# An antibody Fv against a bacterial Spx/MgsR family transcriptional regulator

The target, a bacterial Spx/MgsR family transcriptional regulator: MKVYGIKNCDTVKKALKFLEENKIDYTFVDYKKTPPTKSDIARWKKEFGELPVNKRGPTFRKIKDAFEAASAAEKVQLLIDNTSAIKRPLVEVDGKAILLGFDASEWSAKL

The starting Fv, numbered sequentially along each chain: VH: EVQLVESGAEVKKPGASVKVSCKASGYTFTDYFMHWVRQAPGQRLEWMGWISLLIGRTKYSQKFQDRVTITRDTSASTAYMELSSLRSEDTAIYYCAREIFKKSSKNPDLYFFILDYWGQGTLVTVSS VL: QSALTQPASVSGSPGQSITISCTGTSSDVRLSDHVSWFQQHPGKAPKLMLYDVSKRPSGVSSRFSGSKSGNTASLTISGLQAEDEADYYCSSVDPNKNYVFGGGTKLTVL

Predicted starting complex, target first:
Amino acid sequence: MKVYGIKNCDTVKKALKFLEENKIDYTFVDYKKTPPTKSDIARWKKEFGELPVNKRGPTFRKIKDAFEAASAAEKVQLLIDNTSAIKRPLVEVDGKAILLGFDASEWSAKL
Amino acid sequence: EVQLVESGAEVKKPGASVKVSCKASGYTFTDYFMHWVRQAPGQRLEWMGWISLLIGRTKYSQKFQDRVTITRDTSASTAYMELSSLRSEDTAIYYCAREIFKKSSKNPDLYFFILDYWGQGTLVTVSS
Amino acid sequence: QSALTQPASVSGSPGQSITISCTGTSSDVRLSDHVSWFQQHPGKAPKLMLYDVSKRPSGVSSRFSGSKSGNTASLTISGLQAEDEADYYCSSVDPNKNYVFGGGTKLTVL
């Protein structure tokens, strides 16, 4: 199981604590150290039905006008270049994205 | 439509093991948990354990934890329950049941787990 | 292992209302906890009738209702019909997802 996010994010810290308290093994992938590829974002868009954008954060506010005007391919590149605008945590199991954002009830039901 | 189809009846001797299968159809197998519940003749339902079909994590009833093993094969959409060191009191119908998740509309921090679909049951007879 | 307490049997005549109780120990049944009710006809698998104390799944008659008061949950069947003759089980789930069932109640329709 892979968990993608930003290690210093409070929501990500809560999610990792949940996994550790429940003895669930995971590999953490830090967006800051290993930005997602175009293939990763395409897979996530297909699996969640939309691009995984954190629209409430300061990073998205900085890129909002460019993002809204961008083509589909340019939007993907904007997320790669601005990884703090990517929604987190994101969980993959066997290469399939299954969870986006942390909710203890949902994670208890699915994990 | 959702279906859970269990393997056929089994007759075992004391000390043997039994492995019951539960094949799911009509939904995405790994979206939910699977439970095993047994019922001895004329007796109440007894919860044995559950498995997260997505990651294979299990929880067992304290009564059965030393003898039960719950597994799955995601490629076959099938869950399994194996009970070892069988005794005559293990003669029962063994059910699989699907667990779904629902959030409370009154309190979004509360949720409930529901056994909404059950297999037809597998009779296991243990006799000397 | 703790068990939920149910009466062994209840009976009623067609058209009447009956109530089946489910009483826990202090640790097993709570107002906000997941109390479910199952109907089981002879030789058949259990069927979910109520969840979250009082909620009906799709396809379950409104004749089936539930409530909870203190440490006791109740299943009420109104307009009793011959097909309601079955065994009825309550269940509870603790915060660690351990399940427990009641002893069951045989409903006889006279």
């Amino acid at each position: 199981m892979k968990v993608y996010g930003i290690k210093n994010c409070d929501t990500v810290k809560k999610a990792l604590k949940f996994l550790e308290e429940n003895k669930i093994d995971y590999t953490f992938v830090d967006y800051k150290k290993t930005p997602p590829t175009k293939s990763d974002i395409a897979r996530w868009k297909k699996e969640f039905g939309e691009l995984p954008v954190n629209k409430r954060g300061p990073t998205f506010r900085k890129i909002k006008d460019a993002f809204e005007a961008a083509s589909a391919a340019e939007k993907v590149q904007l997320l790669i270049d601005n990884t703090s605008a990517i929604k987190r945590p994101l969980v993959e199991v066997d290469g399939k994205a299954i969870l986006l954002g942390f909710d203890a009830s949902e994670w208890s039901a699915k994990l | 439509e959702v279906q859970l189809v269990e393997s056929g009846a089994e007759v075992k001797k004391p000390g043997a093991s039994v492995k019951v299968s539960c094949k799911a159809s009509g939904y995405t197998f790994t979206d939910y948990f699977m439970h095993w519940v047994r019922q001895a003749p004329g007796q109440r339902l007894e919860w044995m354990g559950w498995i997260s079909l997505l990651i294979g994590r299990t929880k067992y009833s304290q009564k059965f934890q030393d003898r039960v093993t719950i597994t799955r094969d995601t490629s076959a959409s099938t869950a399994y329950m194996e009970l070892s060191s069988l005794r005559s009191e293990d003669t029962a119908i063994y059910y699989c049941a699907r667990e779904i998740f629902k959030k409370s509309s009154k309190n979004p921090d509360l949720y409930f787990f529901i056994l909404d679909y059950w297999g037809q049951g597998t009779l296991v007879t243990v006799s000397s | 292992q703790s068990a939920l307490t149910q009466p062994a049997s209840v009976s009623g005549s067609p058209g009447q209302s009956i109530t089946i109780s489910c009483t826990g120990t202090s640790s097993d049944v709570r107002l906000s906890d997941h109390v479910s009710w199952f109907q089981q006809h002879p030789g058949k698998a259990p069927k979910l009738m109520l969840y979250d104390v009082s909620k009906r799944p799709s396809g379950v008659s409104s004749r089936f209702s539930g409530s909870k008061s203190g440490n006791t949950a109740s299943l009420t069947i109104s307009g009793l019909q011959a097909e309601d003759e079955a065994d009825y089980y309550c269940s509870s789930v603790d915060p660690n997802k351990n399940y427990v069932f009641g002893g069951g109640t045989k409903l006889t329709v006279l």

Every structure and outcome here is a computational prediction, untested by experiment.

## CDR-H2, CDR-H3 and the target's C-terminal end

Q: How does heavy-chain R57T/D109G/Y111L compare with the starting Fv, our first template?

A: It underperforms in silico. In the template, heavy-chain Arg57 rests against target Ile24 and hydrogen-bonds to the backbone of target Leu111. Heavy-chain Tyr111 lies on target Ser105, which heavy-chain Asp109 only grazes. The variant shrinks all three side chains and has no reliable pose, so the cause is unclear.

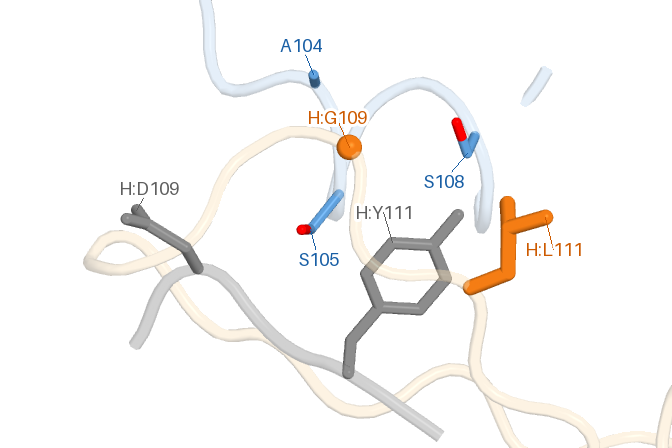
Heavy-chain Y111L and D109G overlaid on the template's pose near target Ala104, Ser105 and Ser108, with old side chains gray, new ones orange and target residues blue. Throughout, dashed lines are the polar contacts of just the one model drawn; only those that persist from model to model count as bonds in the text.

Q: What about heavy-chain F101L/D109Y/Y111W?

A: This combination is computed to be unfavorable. Heavy-chain Phe101 normally covers Ser105, Glu106 and Ala109 on the target's last helix. Leucine gives up that flat ring while the other edits add bulk near target Ser105. Either could disturb the fit, but the complex is too uncertain to say.

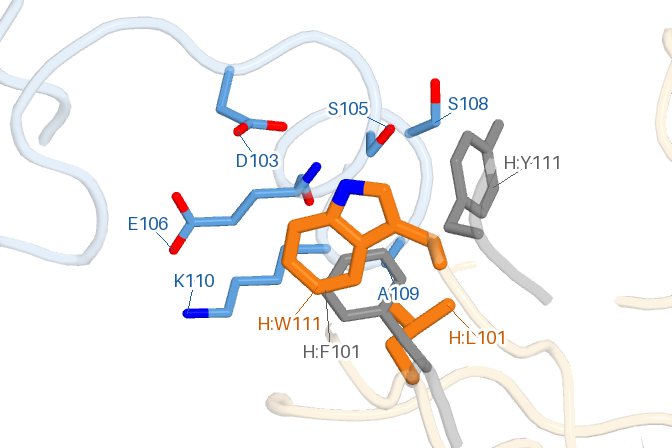
Heavy-chain Y111W and F101L overlaid on the template's pose, beside target Ser105, Glu106 and Ala109.

Q: What does heavy-chain R57T do alone?

A: It underperforms by a wide margin in silico, with no dependable pose. Arginine offers both a long stem to lay against target Ile24 and a tip that donates a hydrogen bond to the backbone of target Leu111. Threonine is probably too short to do both.

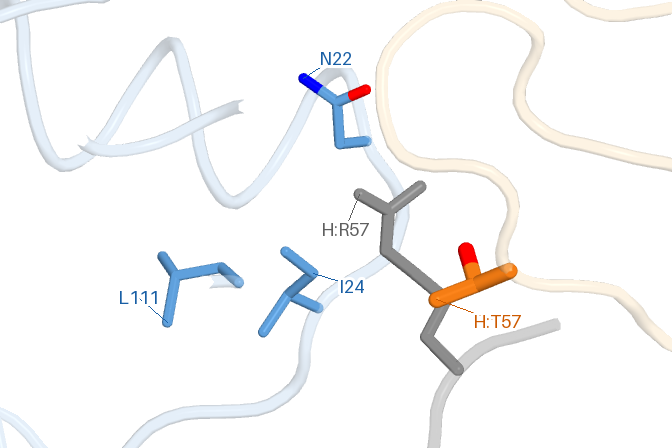
Heavy-chain R57T with target Asn22, Ile24 and Leu111.

Q: And heavy-chain Y111F?

A: It is computed to be about neutral, so the template stays. Phenylalanine keeps tyrosine's contact with target Ser105 and also touches target Glu106. The hydroxyl appears dispensable.

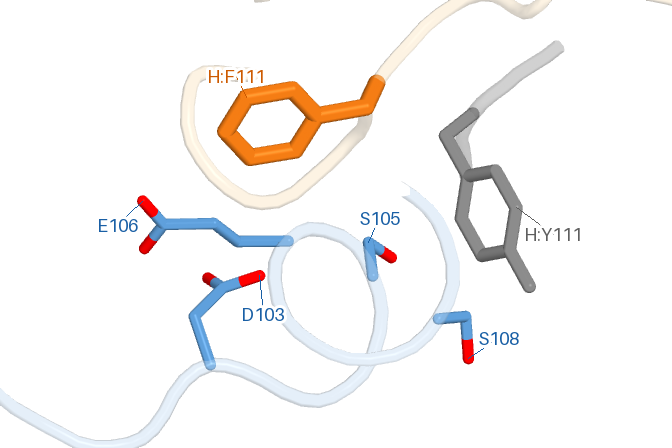
Heavy-chain Y111F beside target Ser105 and Glu106.

Q: How does heavy-chain R57Q/Y111V fare?

A: It is computed to be strongly unfavorable, and its placement on the target is uncertain. Glutamine can donate hydrogen bonds but lacks arginine's reach and charge, while valine removes the ring over target Ser105. Given R57T, losing the arginine is a plausible cause, though the edits are not separated here.

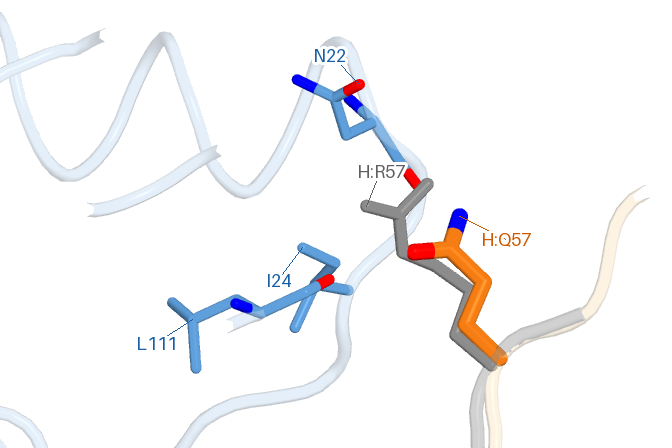
Heavy-chain R57Q overlaid on the template's pose near target Asn22, Ile24 and Leu111.

Q: What happens with heavy-chain L54I/F101G/D109S?

A: The variant badly underperforms in silico, and no convincing complex emerges. Heavy-chain Leu54 had leaned on Val93 and Ile98 in the target's strands, and isoleucine retains its hydrophobic character. Glycine at heavy-chain 101 removes the whole ring from the helix and may loosen CDR-H3, making it the likeliest suspect of the three.

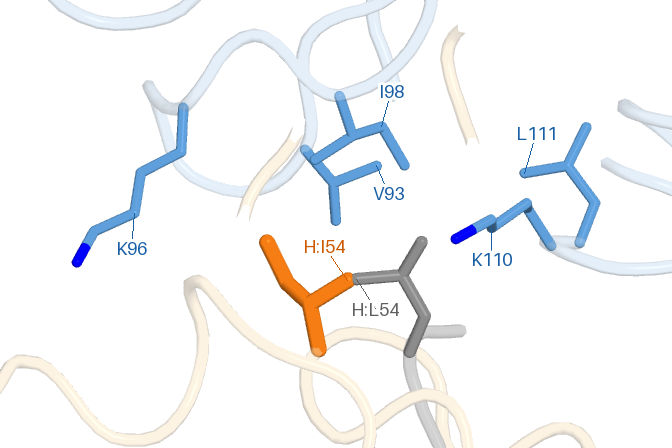
Heavy-chain L54I near target Val93 and Ile98.

Q: What comes of heavy-chain S52I/F101Y with light-chain K97A?

A: Together they are computed to be highly unfavorable. Isoleucine adds bulk where heavy-chain Ser52 just brushes target Lys110 and Leu111, and tyrosine adds a hydroxyl to the ring facing the helix. Alanine cannot make light-chain Lys97's hydrogen bond to the backbone of target Ser108. Without a credible pose, these effects cannot be untangled.

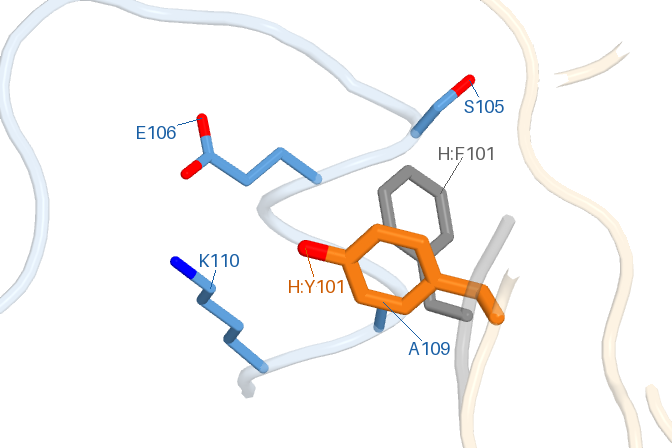
Heavy-chain F101Y overlaid on the template's pose by target Ser105, Glu106, Ala109 and Lys110.

## CDR-H3 along the helix

Q: What is the effect of heavy-chain F113Y?

A: It outperforms the template in silico and takes its place. Both rings sit against target Ala109, whose small methyl group lets an aromatic face approach the helix closely. The hydroxyl makes no evident new bond to the target, so the contacts leave the gain unexplained.

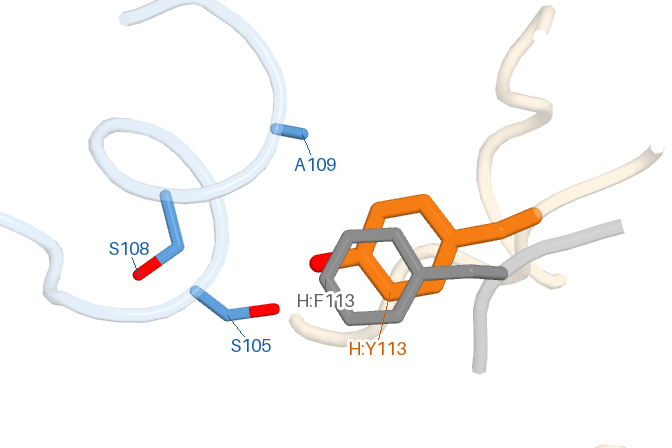
Heavy-chain F113Y with target Ser105, Ser108 and Ala109.

Q: With Tyr113 in the heavy chain, how does heavy-chain F101W/Y111V do?

A: The pair is computed to be favorable and is carried forward. In this template, heavy-chain Phe101 rests only on target Ala109, whereas the broader tryptophan also reaches target Lys110. Heavy-chain Val111 maintains the contact with target Ser105, and the backbone of heavy-chain Asp109 gains a hydrogen bond to that serine.

A larger ring paired with a smaller side chain may seat the loop better, though neither edit can claim the credit alone. Valine's acceptability here also points to R57Q as the trouble in R57Q/Y111V.

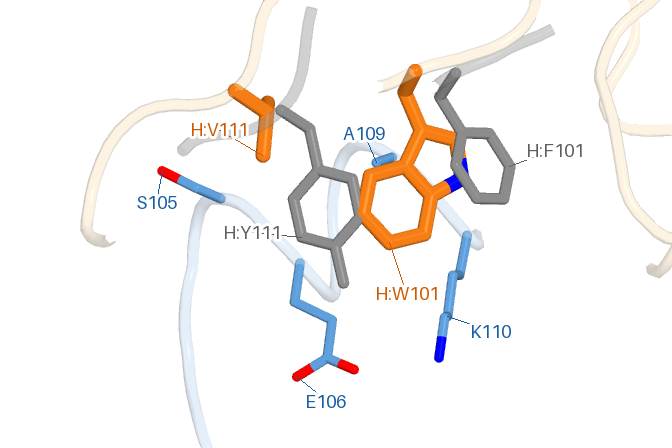
Heavy-chain F101W and Y111V against target Ser105, Glu106, Ala109 and Lys110.

Q: Next, what does heavy-chain S104D do?

A: It underperforms severely in silico, leaving the pose in doubt. Heavy-chain Ser104 has no consistent contact with the target, so lost contacts cannot account for this. The added negative charge might reshape CDR-H3 or compete for neighboring heavy-chain Lys103, which forms a salt bridge with target Asp103.

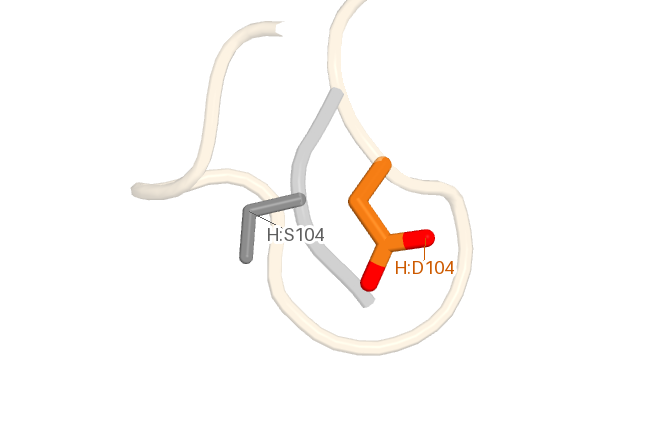
Heavy-chain S104D overlaid on the template's pose, with no target residue near enough to draw.

Q: How about heavy-chain Y113D?

A: The edit is computed to be very unfavorable, with no trustworthy pose. It replaces the ring on target Ala109 with a short, charged side chain. Aspartate probably cannot cover that nonpolar spot, and burying it would mean stripping water from its charge.

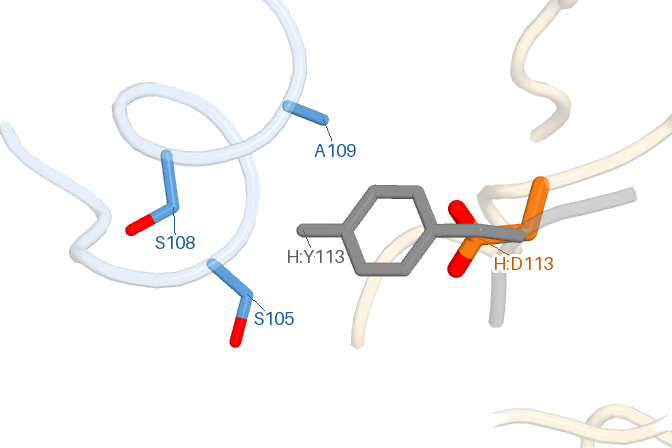
Heavy-chain Y113D near target Ser105, Ser108 and Ala109.

Q: Where does heavy-chain D109Y/L110Q land?

A: It greatly underperforms the template in silico and is not placed reliably. Heavy-chain Asp109 sits near the like-charged target Asp103, so removing its charge might seem helpful. But its backbone also hydrogen-bonds to target Ser105, which heavy-chain Leu110 lightly touches. The two edits may shift the loop conformation that supports this bond.

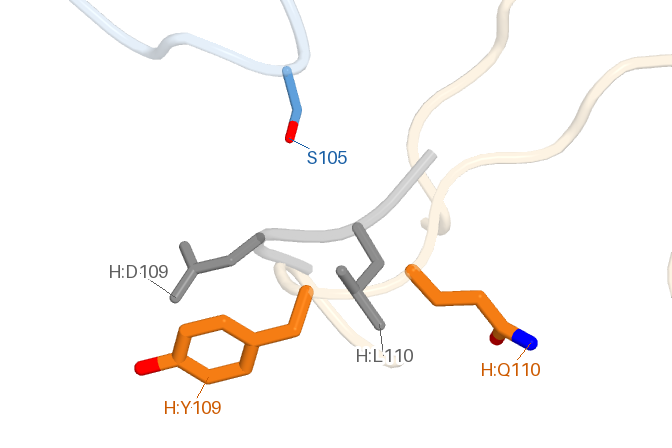
Heavy-chain D109Y and L110Q overlaid on the template's pose beside target Ser105.

## CDR-H1, CDR-H2 and their neighbors

Q: What follows from heavy-chain F33S/Y113L with light-chain K97Q?

A: This set is computed to be deeply unfavorable, and the binding mode becomes uncertain. Heavy-chain Phe33 had covered target Ala109 and Leu111, and heavy-chain Tyr113 also met that alanine. Light-chain Lys97 only skims target Ser108 in this template, so losing both rings seems the likelier explanation.

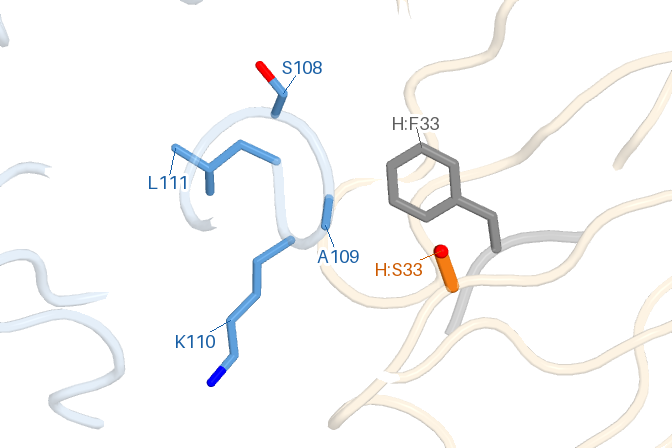
Heavy-chain F33S with target Ser108, Ala109, Lys110 and Leu111.

Q: How does heavy-chain I55Q/Y113T compare?

A: It underperforms heavily in silico, without a well-defined pose. Heavy-chain Ile55 nestles among target Ile24, Val93 and Leu111, a hydrophobic patch that should suit a polar amide poorly. Threonine meanwhile removes the ring over target Ala109. Either edit could be responsible.

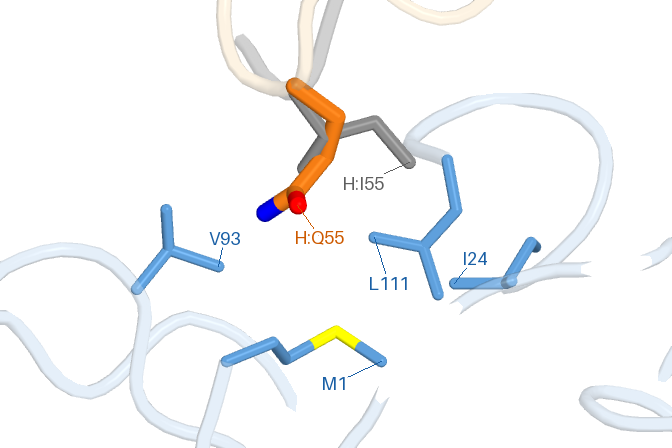
Heavy-chain I55Q overlaid on the template's pose among target Met1, Ile24, Val93 and Leu111.

Q: What about heavy-chain R57V?

A: It is computed to be sharply unfavorable, and the pose is unresolved. Valine is chemically suited to target Ile24, but it is short and its side chain cannot hydrogen-bond to the backbone of target Leu111. Together with the threonine and glutamine variants, this suggests a need for arginine's long reach and charged tip.

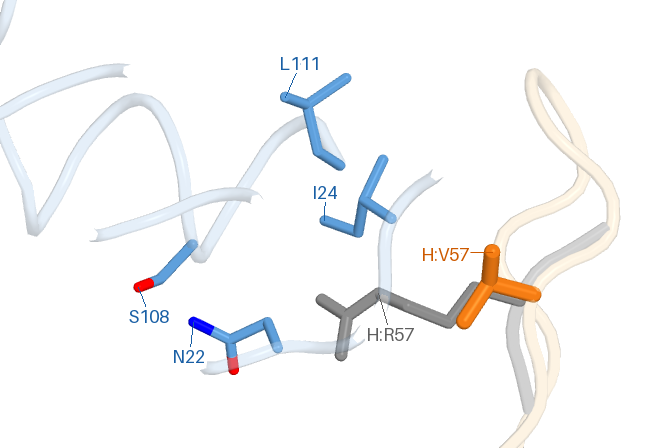
Heavy-chain R57V overlaid on the template's pose near target Asn22, Ile24 and Leu111.

Q: What is the result of heavy-chain L54I/E99M/K103R?

A: It outperforms the template by a large margin in silico and replaces it. The edited heavy-chain positions keep their roles: Ile54 touches target Val93, Arg103 preserves the salt bridge to target Asp103, and Met99, like the glutamate before it, has no lasting target contact.

The differences appear elsewhere. Heavy-chain Phe33 gains contact with target Lys110, heavy-chain Trp101 reaches target Glu106, and light-chain Lys97 recovers its hydrogen bond to the backbone of target Ser108. Heavy-chain Asp109 also no longer crowds target Asp103. Removing the charge at the base of CDR-H3, or arginine's broader tip, may reseat the loop, but no edit is isolated.

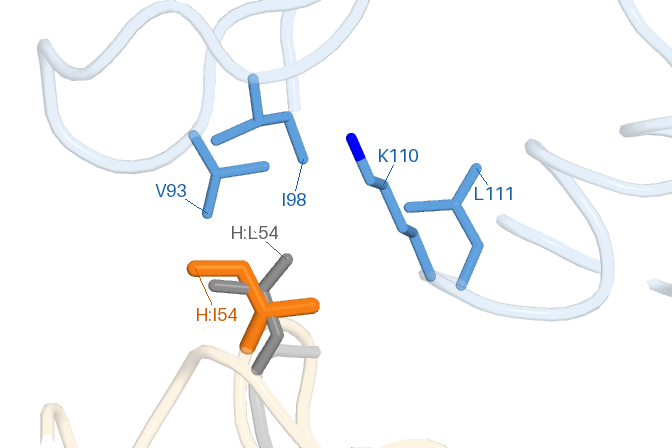
Heavy-chain L54I with target Val93, Ile98, Lys110 and Leu111.

Q: How does heavy-chain F33L/S52I do on this template?

A: It is computed to be strongly unfavorable and yields no secure pose. Leucine takes away the ring on target Lys110 and Leu111, while isoleucine may crowd the same residues, which heavy-chain Ser52 only brushed. Both positions were also edited in earlier unfavorable combinations, but never alone.

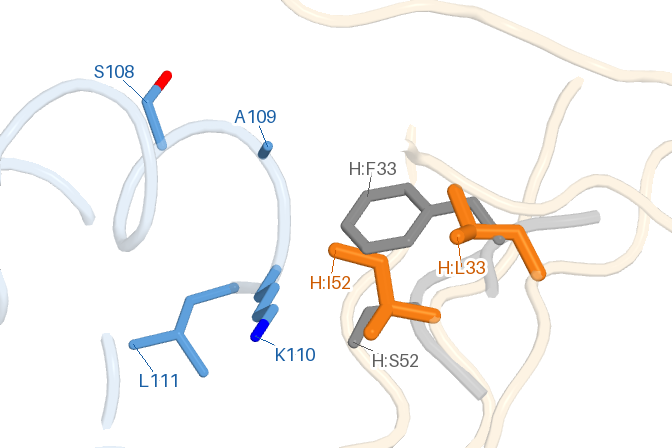
Heavy-chain F33L and S52I near target Ser108, Ala109, Lys110 and Leu111.

## The whole interface

The best design carries heavy-chain L54I/E99M/F101W/K103R/Y111V/F113Y. It far outperforms the starting Fv in silico, and its interface is predicted with confidence.

Its sequence: VH: EVQLVESGAEVKKPGASVKVSCKASGYTFTDYFMHWVRQAPGQRLEWMGWISLIIGRTKYSQKFQDRVTITRDTSASTAYMELSSLRSEDTAIYYCARMIWKRSSKNPDLVFYILDYWGQGTLVTVSS VL: QSALTQPASVSGSPGQSITISCTGTSSDVRLSDHVSWFQQHPGKAPKLMLYDVSKRPSGVSSRFSGSKSGNTASLTISGLQAEDEADYYCSSVDPNKNYVFGGGTKLTVL

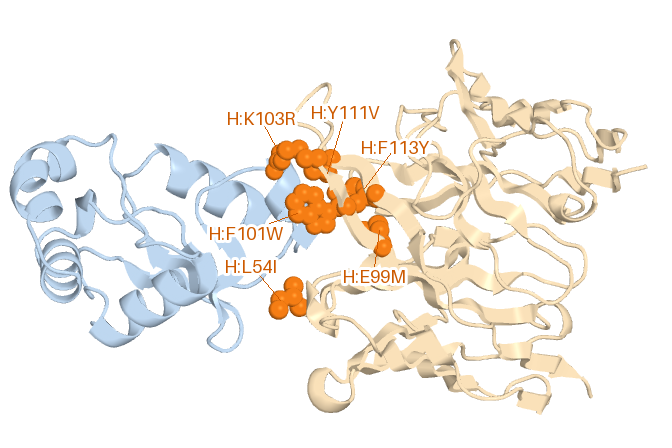
The final complex, with the target pale blue, the binder pale orange and side chains that differ from the start as orange spheres.

The predictions favor aromatic cover for the target's last helix: heavy-chain Trp101 over Glu106, Ala109 and Lys110, heavy-chain Tyr113 on Ala109, and heavy-chain Phe33 on Lys110 and Leu111. Target Ser105 needs less, and is served by valine at heavy-chain 111 and a backbone hydrogen bond from heavy-chain Asp109.

The hydrophobic patch of target Ile24, Val93 and Leu111 takes aliphatic side chains at heavy-chain 54 and 55. Around it and the helix, the favored partners are long and positively charged: heavy-chain Arg57 for the backbone of target Leu111, heavy-chain Arg103 for target Asp103, and light-chain Lys97 for target Ser108.

The clearest things to avoid, each computed as a single edit, are a short side chain at heavy-chain 57 and aspartate at heavy-chain 104 or 113. More tentatively, since the evidence comes from combinations, the predictions favor keeping heavy-chain 52 small, 55 nonpolar, and 33 and 101 aromatic.